# Reading a nanobody interface on an HPr domain

The surface covered by this nanobody joins two stretches of an HPr domain-containing protein from Eubacteriales. One is the end of a helix and the loop after it. The other is a proline-containing loop that leads into a run of acidic residues.

Target sequence: MSKKELVVGTSLVERPIAMLVQTAGRYASELHLQMDNKNINLKSIMGVISIGNLVGHDVVISADGPDEEEALEAIVEFLS

Starting nanobody: QVQLQESGGGLVQAGGSLRLSCAASGSITSILAAGWYRQAPGKEREQVAGISSSGRPKYADSVKGRFTISRDNDTVYLQMNSLKPEDTAVYYCAAVFRAPSNPDRRAAYWGQGTQVTVSS

Modelled complex:
Amino acid sequence: MSKKELVVGTSLVERPIAMLVQTAGRYASELHLQMDNKNINLKSIMGVISIGNLVGHDVVISADGPDEEEALEAIVEFLS
Amino acid sequence: QVQLQESGGGLVQAGGSLRLSCAASGSITSILAAGWYRQAPGKEREQVAGISSSGRPKYADSVKGRFTISRDNDTVYLQMNSLKPEDTAVYYCAAVFRAPSNPDRRAAYWGQGTQVTVSS
Repeated sequence: MSKKELVVGTSLVERPIAMLVQTAGRYASELHLQMDNKNINLKSIMGVISIGNLVGHDVVISADGPDEEEALEAIVEFLS
Repeated sequence: QVQLQESGGGLVQAGGSLRLSCAASGSITSILAAGWYRQAPGKEREQVAGISSSGRPKYADSVKGRFTISRDNDTVYLQMNSLKPEDTAVYYCAAVFRAPSNPDRRAAYWGQGTQVTVSS
């Protein structure tokens, strides 16, 4: 498992939230976002919609699987 | 469909070495990423080593300096040196390929595992 903490950047203003889910879906590893006490599956559109506005929040992204490093890097880049 | 088969496990005395292999077969492209995992009785499965598509390796702290992961197009290897009794576990390989139904997506496949037993 690999994790990275970041502050969600303004790139989400330009991108539909569905693209985050699509990006997560490219990778074989499990992908989760933790904000406060919530932990959501990044491959679930309903999960991602349910968390609300991410911009400017501190989050922890976790990836677990054989391609976890590439998966984590892709999600962190998307959110930056 | 992809199948993974581990080999090279067995019984070895502490201080000894083993080399595990994981051969991929079926209608496949090259391995995109791979890892070796282990599970001892009563413990959670842990990643022992991973290797990216660029060949960059990663190791658990407990095996760093003793184990070496490597790969070619259809096979993943784990060289295990200076083995300790606490390395006793079932070892699994996992590998990522382009998904058969959608090449923009990836799928992970797992072997059935090979037993490694390190006696004192």

Residues are numbered sequentially along each chain, not by an antibody scheme. The first stretch is target G25 to A28, and the second is target D64 to E70. All structures and outcomes here were computed, and none has been tested experimentally.

## 1. V96A

V96A seemed to help predicted binding. In the binder's CDR3, V96 had rested against target A28, P66 and D67, and alanine kept the latter two contacts. Binder Y37 gained hydrogen bonds to target E68 and the G65 backbone, and binder S52 met target E70, although binder K58 lost its salt bridge to E68. The smaller side chain may have let the surfaces settle differently. This mutant became the best design so far.

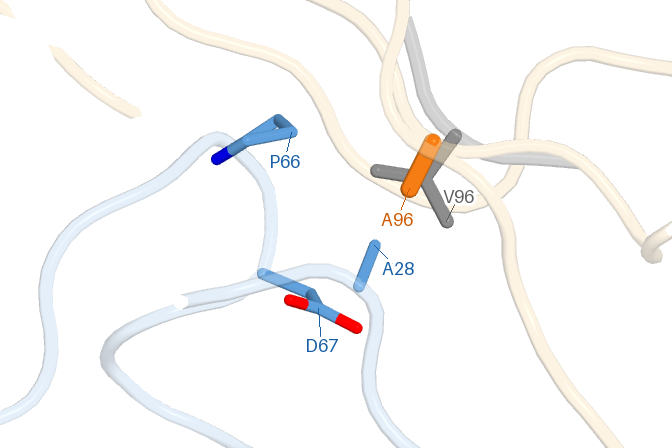
V96A with target A28, P66 and D67; in close-ups, the old side chain is gray, the new one orange and the target's residues blue. The close-ups each come from a single predicted structure, whose polar contacts are dashed; the text counts only contacts that most of the models share.

## 2. R56Y + R106K

The binder received R56Y + R106K, and the predicted outcome was a large decline. R56 in CDR2 had only grazed target E73, and tyrosine made no lasting contact. In CDR3, K106 kept arginine's backbone hydrogen bond to target R26 and its packing on Y27 and A28, but lost the salt bridges to D67 and E70. That loss is a plausible cause, though R56Y may have contributed.

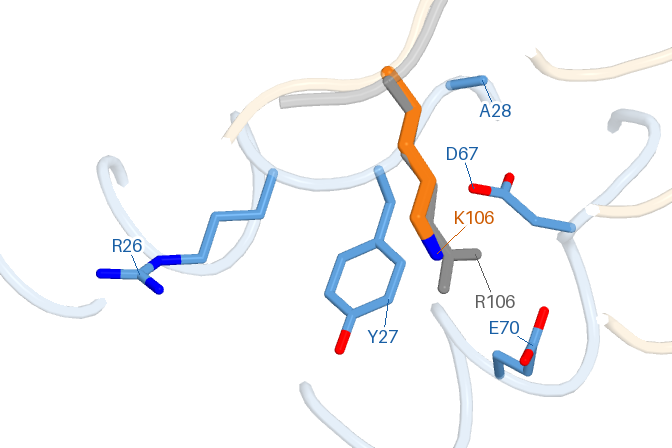
R106K with target R26, Y27, A28, D67 and E70.

## 3. R105T + A108I

As a variant of the best design so far, R105T + A108I was a much weaker predicted binder. Binder R105 had lain against target G25 and hydrogen-bonded to its backbone, while binder A108 had touched target A28 and P66. The mutant could not be placed reliably, and this pair alone could not show which mutation was responsible.

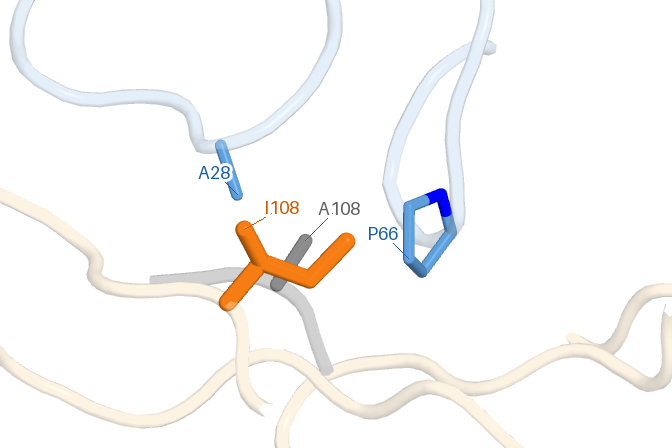
A108I with target A28 and P66.

## 4. A96E

A96E appeared to hurt predicted binding badly. Binder A96 had sat against target P66 and D67, and with glutamate no dependable complex emerged. A longer, negatively charged side chain would probably crowd this spot and repel D67.

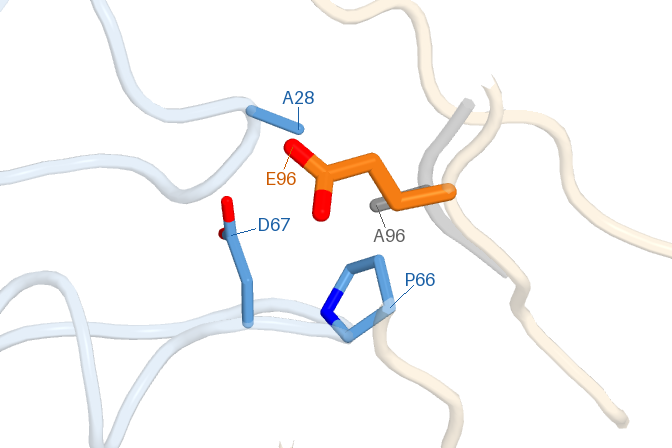
A96E, laid onto the earlier design's pose, with target A28, P66 and D67.

## 5. R106G

With R106G, computed binding fell sharply, and the binder's position became uncertain. Glycine has no side chain to pack on target Y27 and A28 or to pair with D67 and E70, and it can also loosen a loop. This single mutation showed that binder R106 mattered in its own right.

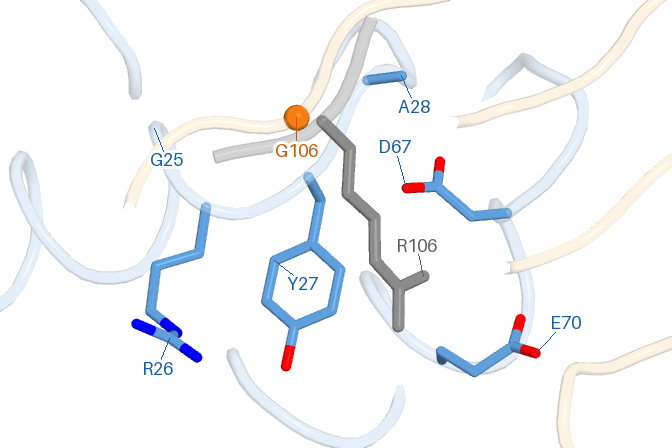
R106G with target G25, R26, Y27, A28, D67 and E70.

## 6. R105T

R105T was predicted to bind about as well as the best design so far, and it was not kept. Threonine gave up the hydrogen bond to target G25 and only brushed G25 and R26, so that bond seemed dispensable. This pointed to A108I, alone or in combination, as the trouble in mutant 3, perhaps because isoleucine was too bulky beside target A28 and P66.

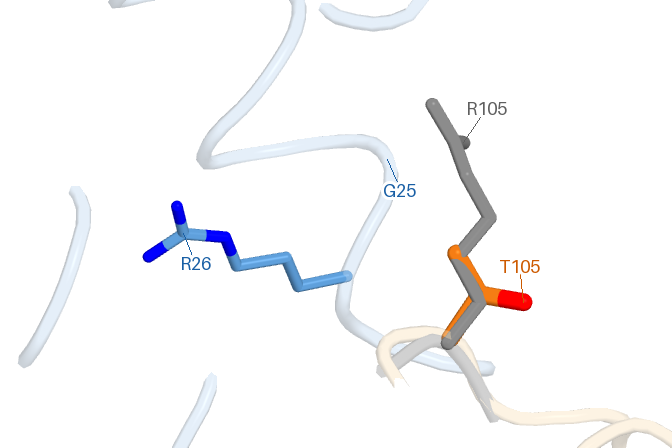
R105T with target G25 and R26.

## 7. A96T

A96T seemed very harmful to modelled binding, leaving no trustworthy arrangement of the two proteins. Threonine is about as large as the starting valine, so size alone was an incomplete explanation. Its hydroxyl may have been poorly accommodated where alanine's methyl group had met target P66 and D67.

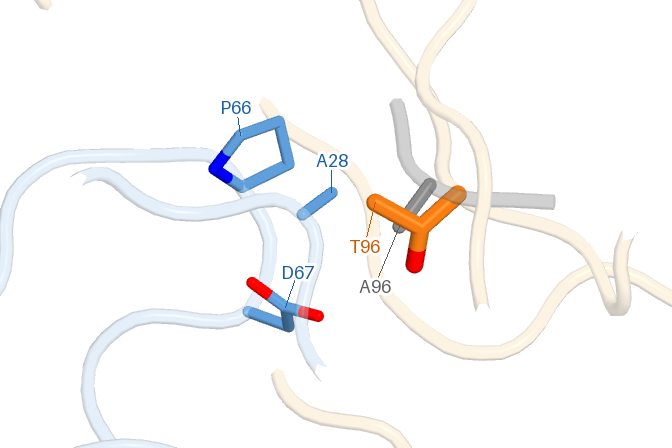
A96T with target A28, P66 and D67.

## 8. A33L

The mutation A33L brought a steep decline in predicted binding. A33 in the binder's CDR1 had packed against target D67, and the leucine mutant found no convincing fit. A larger hydrophobic group probably lacked room and would make a poor neighbour for a carboxylate.

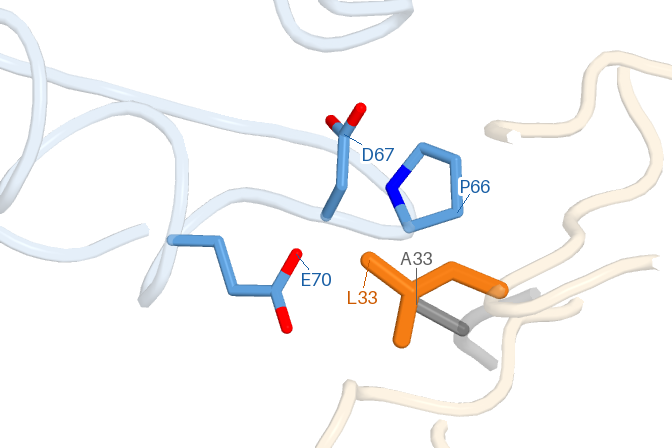
A33L with target P66, D67 and E70.

## 9. R106P

R106P was expected to bind far more weakly than the best design so far, and its placement was unresolved. Proline removed the charge that had paired with target D67 and E70. It also lacks an amide hydrogen and restricts the backbone, which could have disrupted the main-chain hydrogen bond to target R26.

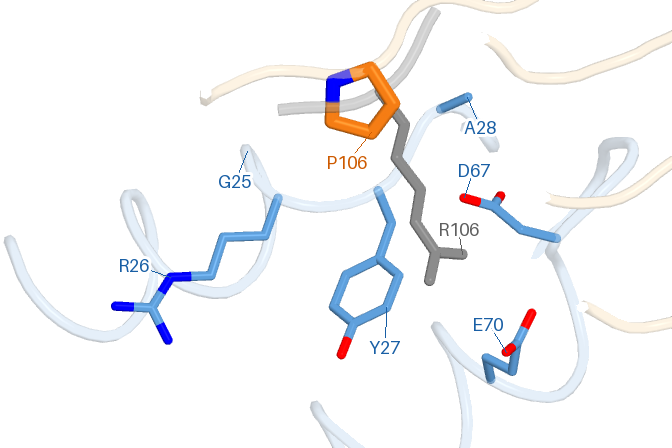
R106P with target G25, R26, Y27, A28, D67 and E70.

## 10. I51T + A107R

I51T + A107R seemed to matter little for predicted binding. Binder I51 in CDR2 had made no persistent contact, and threonine just reached target P66. Position 107 in CDR3 skimmed target A28 with either side chain. Elsewhere, binder Y37 gained packing on target G65, while at target E70, binder S52 lost contact and S53 traded a hydrogen bond for packing. Neither mutation was kept.

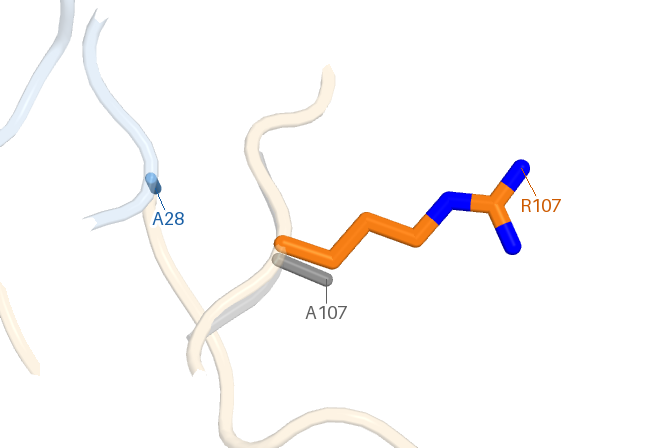
A107R with target A28.

## 11. T29S + A107P

After T29S + A107P, computed binding dropped heavily, and no reliable complex formed. Binder T29 in CDR1 had lacked a stable contact and A107 had scarcely touched target A28, so lost contacts explained little. Proline may have distorted the backbone next to binder R106, but the mutations were not separated.

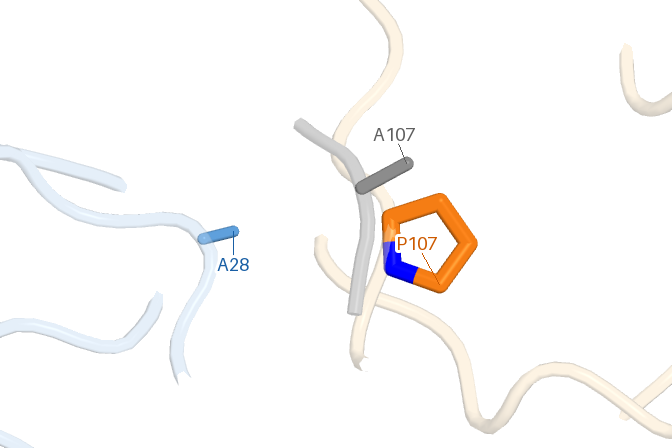
A107P with target A28.

## 12. S52R + R106K

Relative to the best design so far, S52R + R106K was a far weaker predicted binder, with no settled orientation. Binder S52 had packed against target E70, where arginine offered a complementary charge but much more bulk. Both mutants containing R106K fared badly, suggesting that lysine could not replace arginine's broad guanidinium group, though neither isolated it.

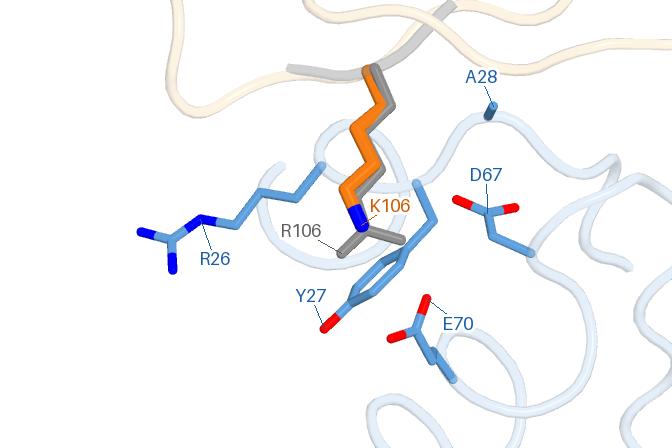
R106K with target R26, Y27, A28, D67 and E70.

## 13. A96M

A96M appeared to damage predicted binding severely, and the binder could not be positioned with confidence. Methionine is nonpolar and flexible, but much longer than alanine. Its failure suggested that the space beside target P66 and D67 was too shallow for it.

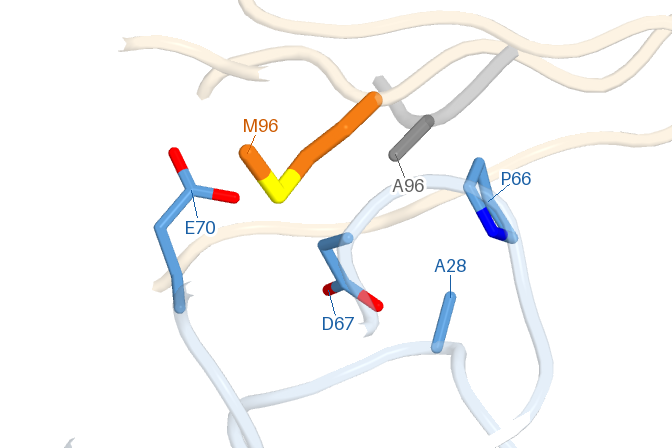
A96M with target A28, P66, D67 and E70.

## 14. S52T + R106D

The binder was given S52T + R106D, and the modelled result was a major decline with no credible binding arrangement. Threonine added a methyl group where serine had touched target E70. Aspartate put a negative charge where arginine had bridged target D67 and E70. Charge reversal was the likelier cause, although S52T was not tested alone.

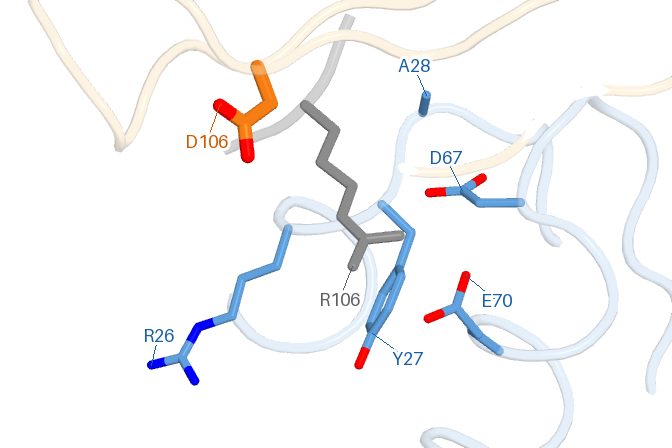
R106D, laid onto the earlier design's pose, with target R26, Y27, A28, D67 and E70.

## 15. P57T + A99D

P57T + A99D was a stronger predicted binder than the best design so far, and it took that place. Neither position 57 in CDR2 nor position 99 in CDR3 touched the target consistently, before or after, so the contacts did not explain the gain. A change in loop shape is possible, but neither mutation could be credited individually.

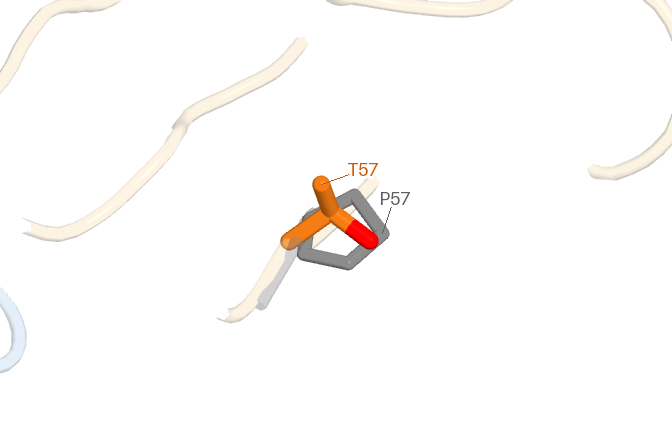
P57T, with no target residue close enough to be drawn.

## 16. S53E + A96N

S53E + A96N seemed to hurt predicted binding greatly, leaving the complex ill-defined. Binder S53 in CDR2 had hydrogen-bonded to target E70 through both backbone and side chain, and glutamate would bring like charges together there. Asparagine added size and polarity where binder A96 had met target P66. Either mutation could have been responsible.

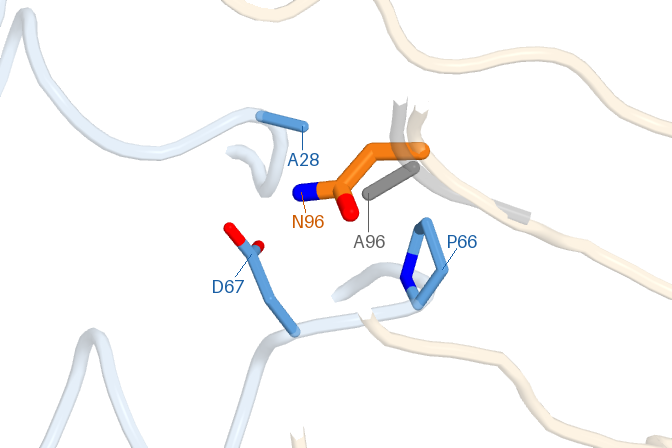
A96N, laid onto the earlier design's pose, with target A28, P66 and D67.

## What this target wants from a binder

The best design overall was mutant 15, carrying V96A + P57T + A99D. It was predicted to bind far better than the starting nanobody, with moderate confidence in the modelled interface.

Final sequence: QVQLQESGGGLVQAGGSLRLSCAASGSITSILAAGWYRQAPGKEREQVAGISSSGRTKYADSVKGRFTISRDNDTVYLQMNSLKPEDTAVYYCAAAFRDPSNPDRRAAYWGQGTQVTVSS

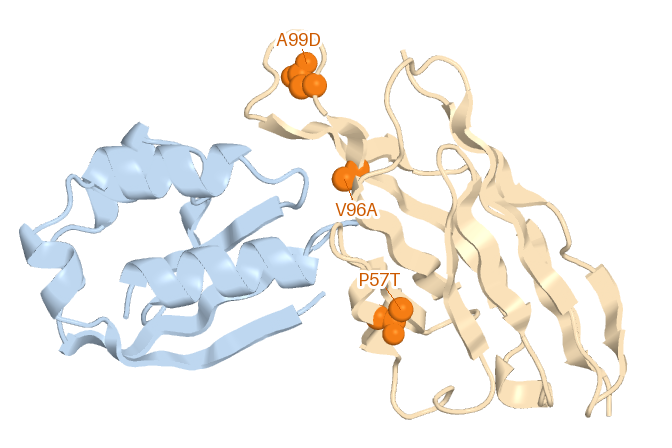
The final complex, with the target pale blue, the binder pale orange and side chains that differ from the start as orange spheres.

The predictions favored arginine at binder position 106, where it linked both target stretches: a backbone hydrogen bond to R26, packing on Y27 and A28, and salt bridges to D67 and E70. Every mutant that replaced it did much worse, whereas neighbouring R105 could become threonine with little effect.

Around target P66 and D67, they favored small, nonpolar side chains. Alanine was the best residue tried at binder position 96, and alanines at 33, 94 and 108 also packed on this loop, with the evidence clearest for 96 and 33.

The acidic stretch was met by polar and positive groups. Binder S52 and S53 contacted target E70, and framework residues Y37, R45 and Q47 engaged E68, D64 and E69, respectively. Binder K58 hydrogen-bonded to target S2. The framework residues and K58 were never varied, so their importance remained untested.

The predictions argued against bulk at binder positions 33 and 96, and probably 108, against acidic side chains facing target D67 or E70, and against proline at 106 or possibly 107. They favored keeping T57 and D99 together, for reasons the contacts did not reveal.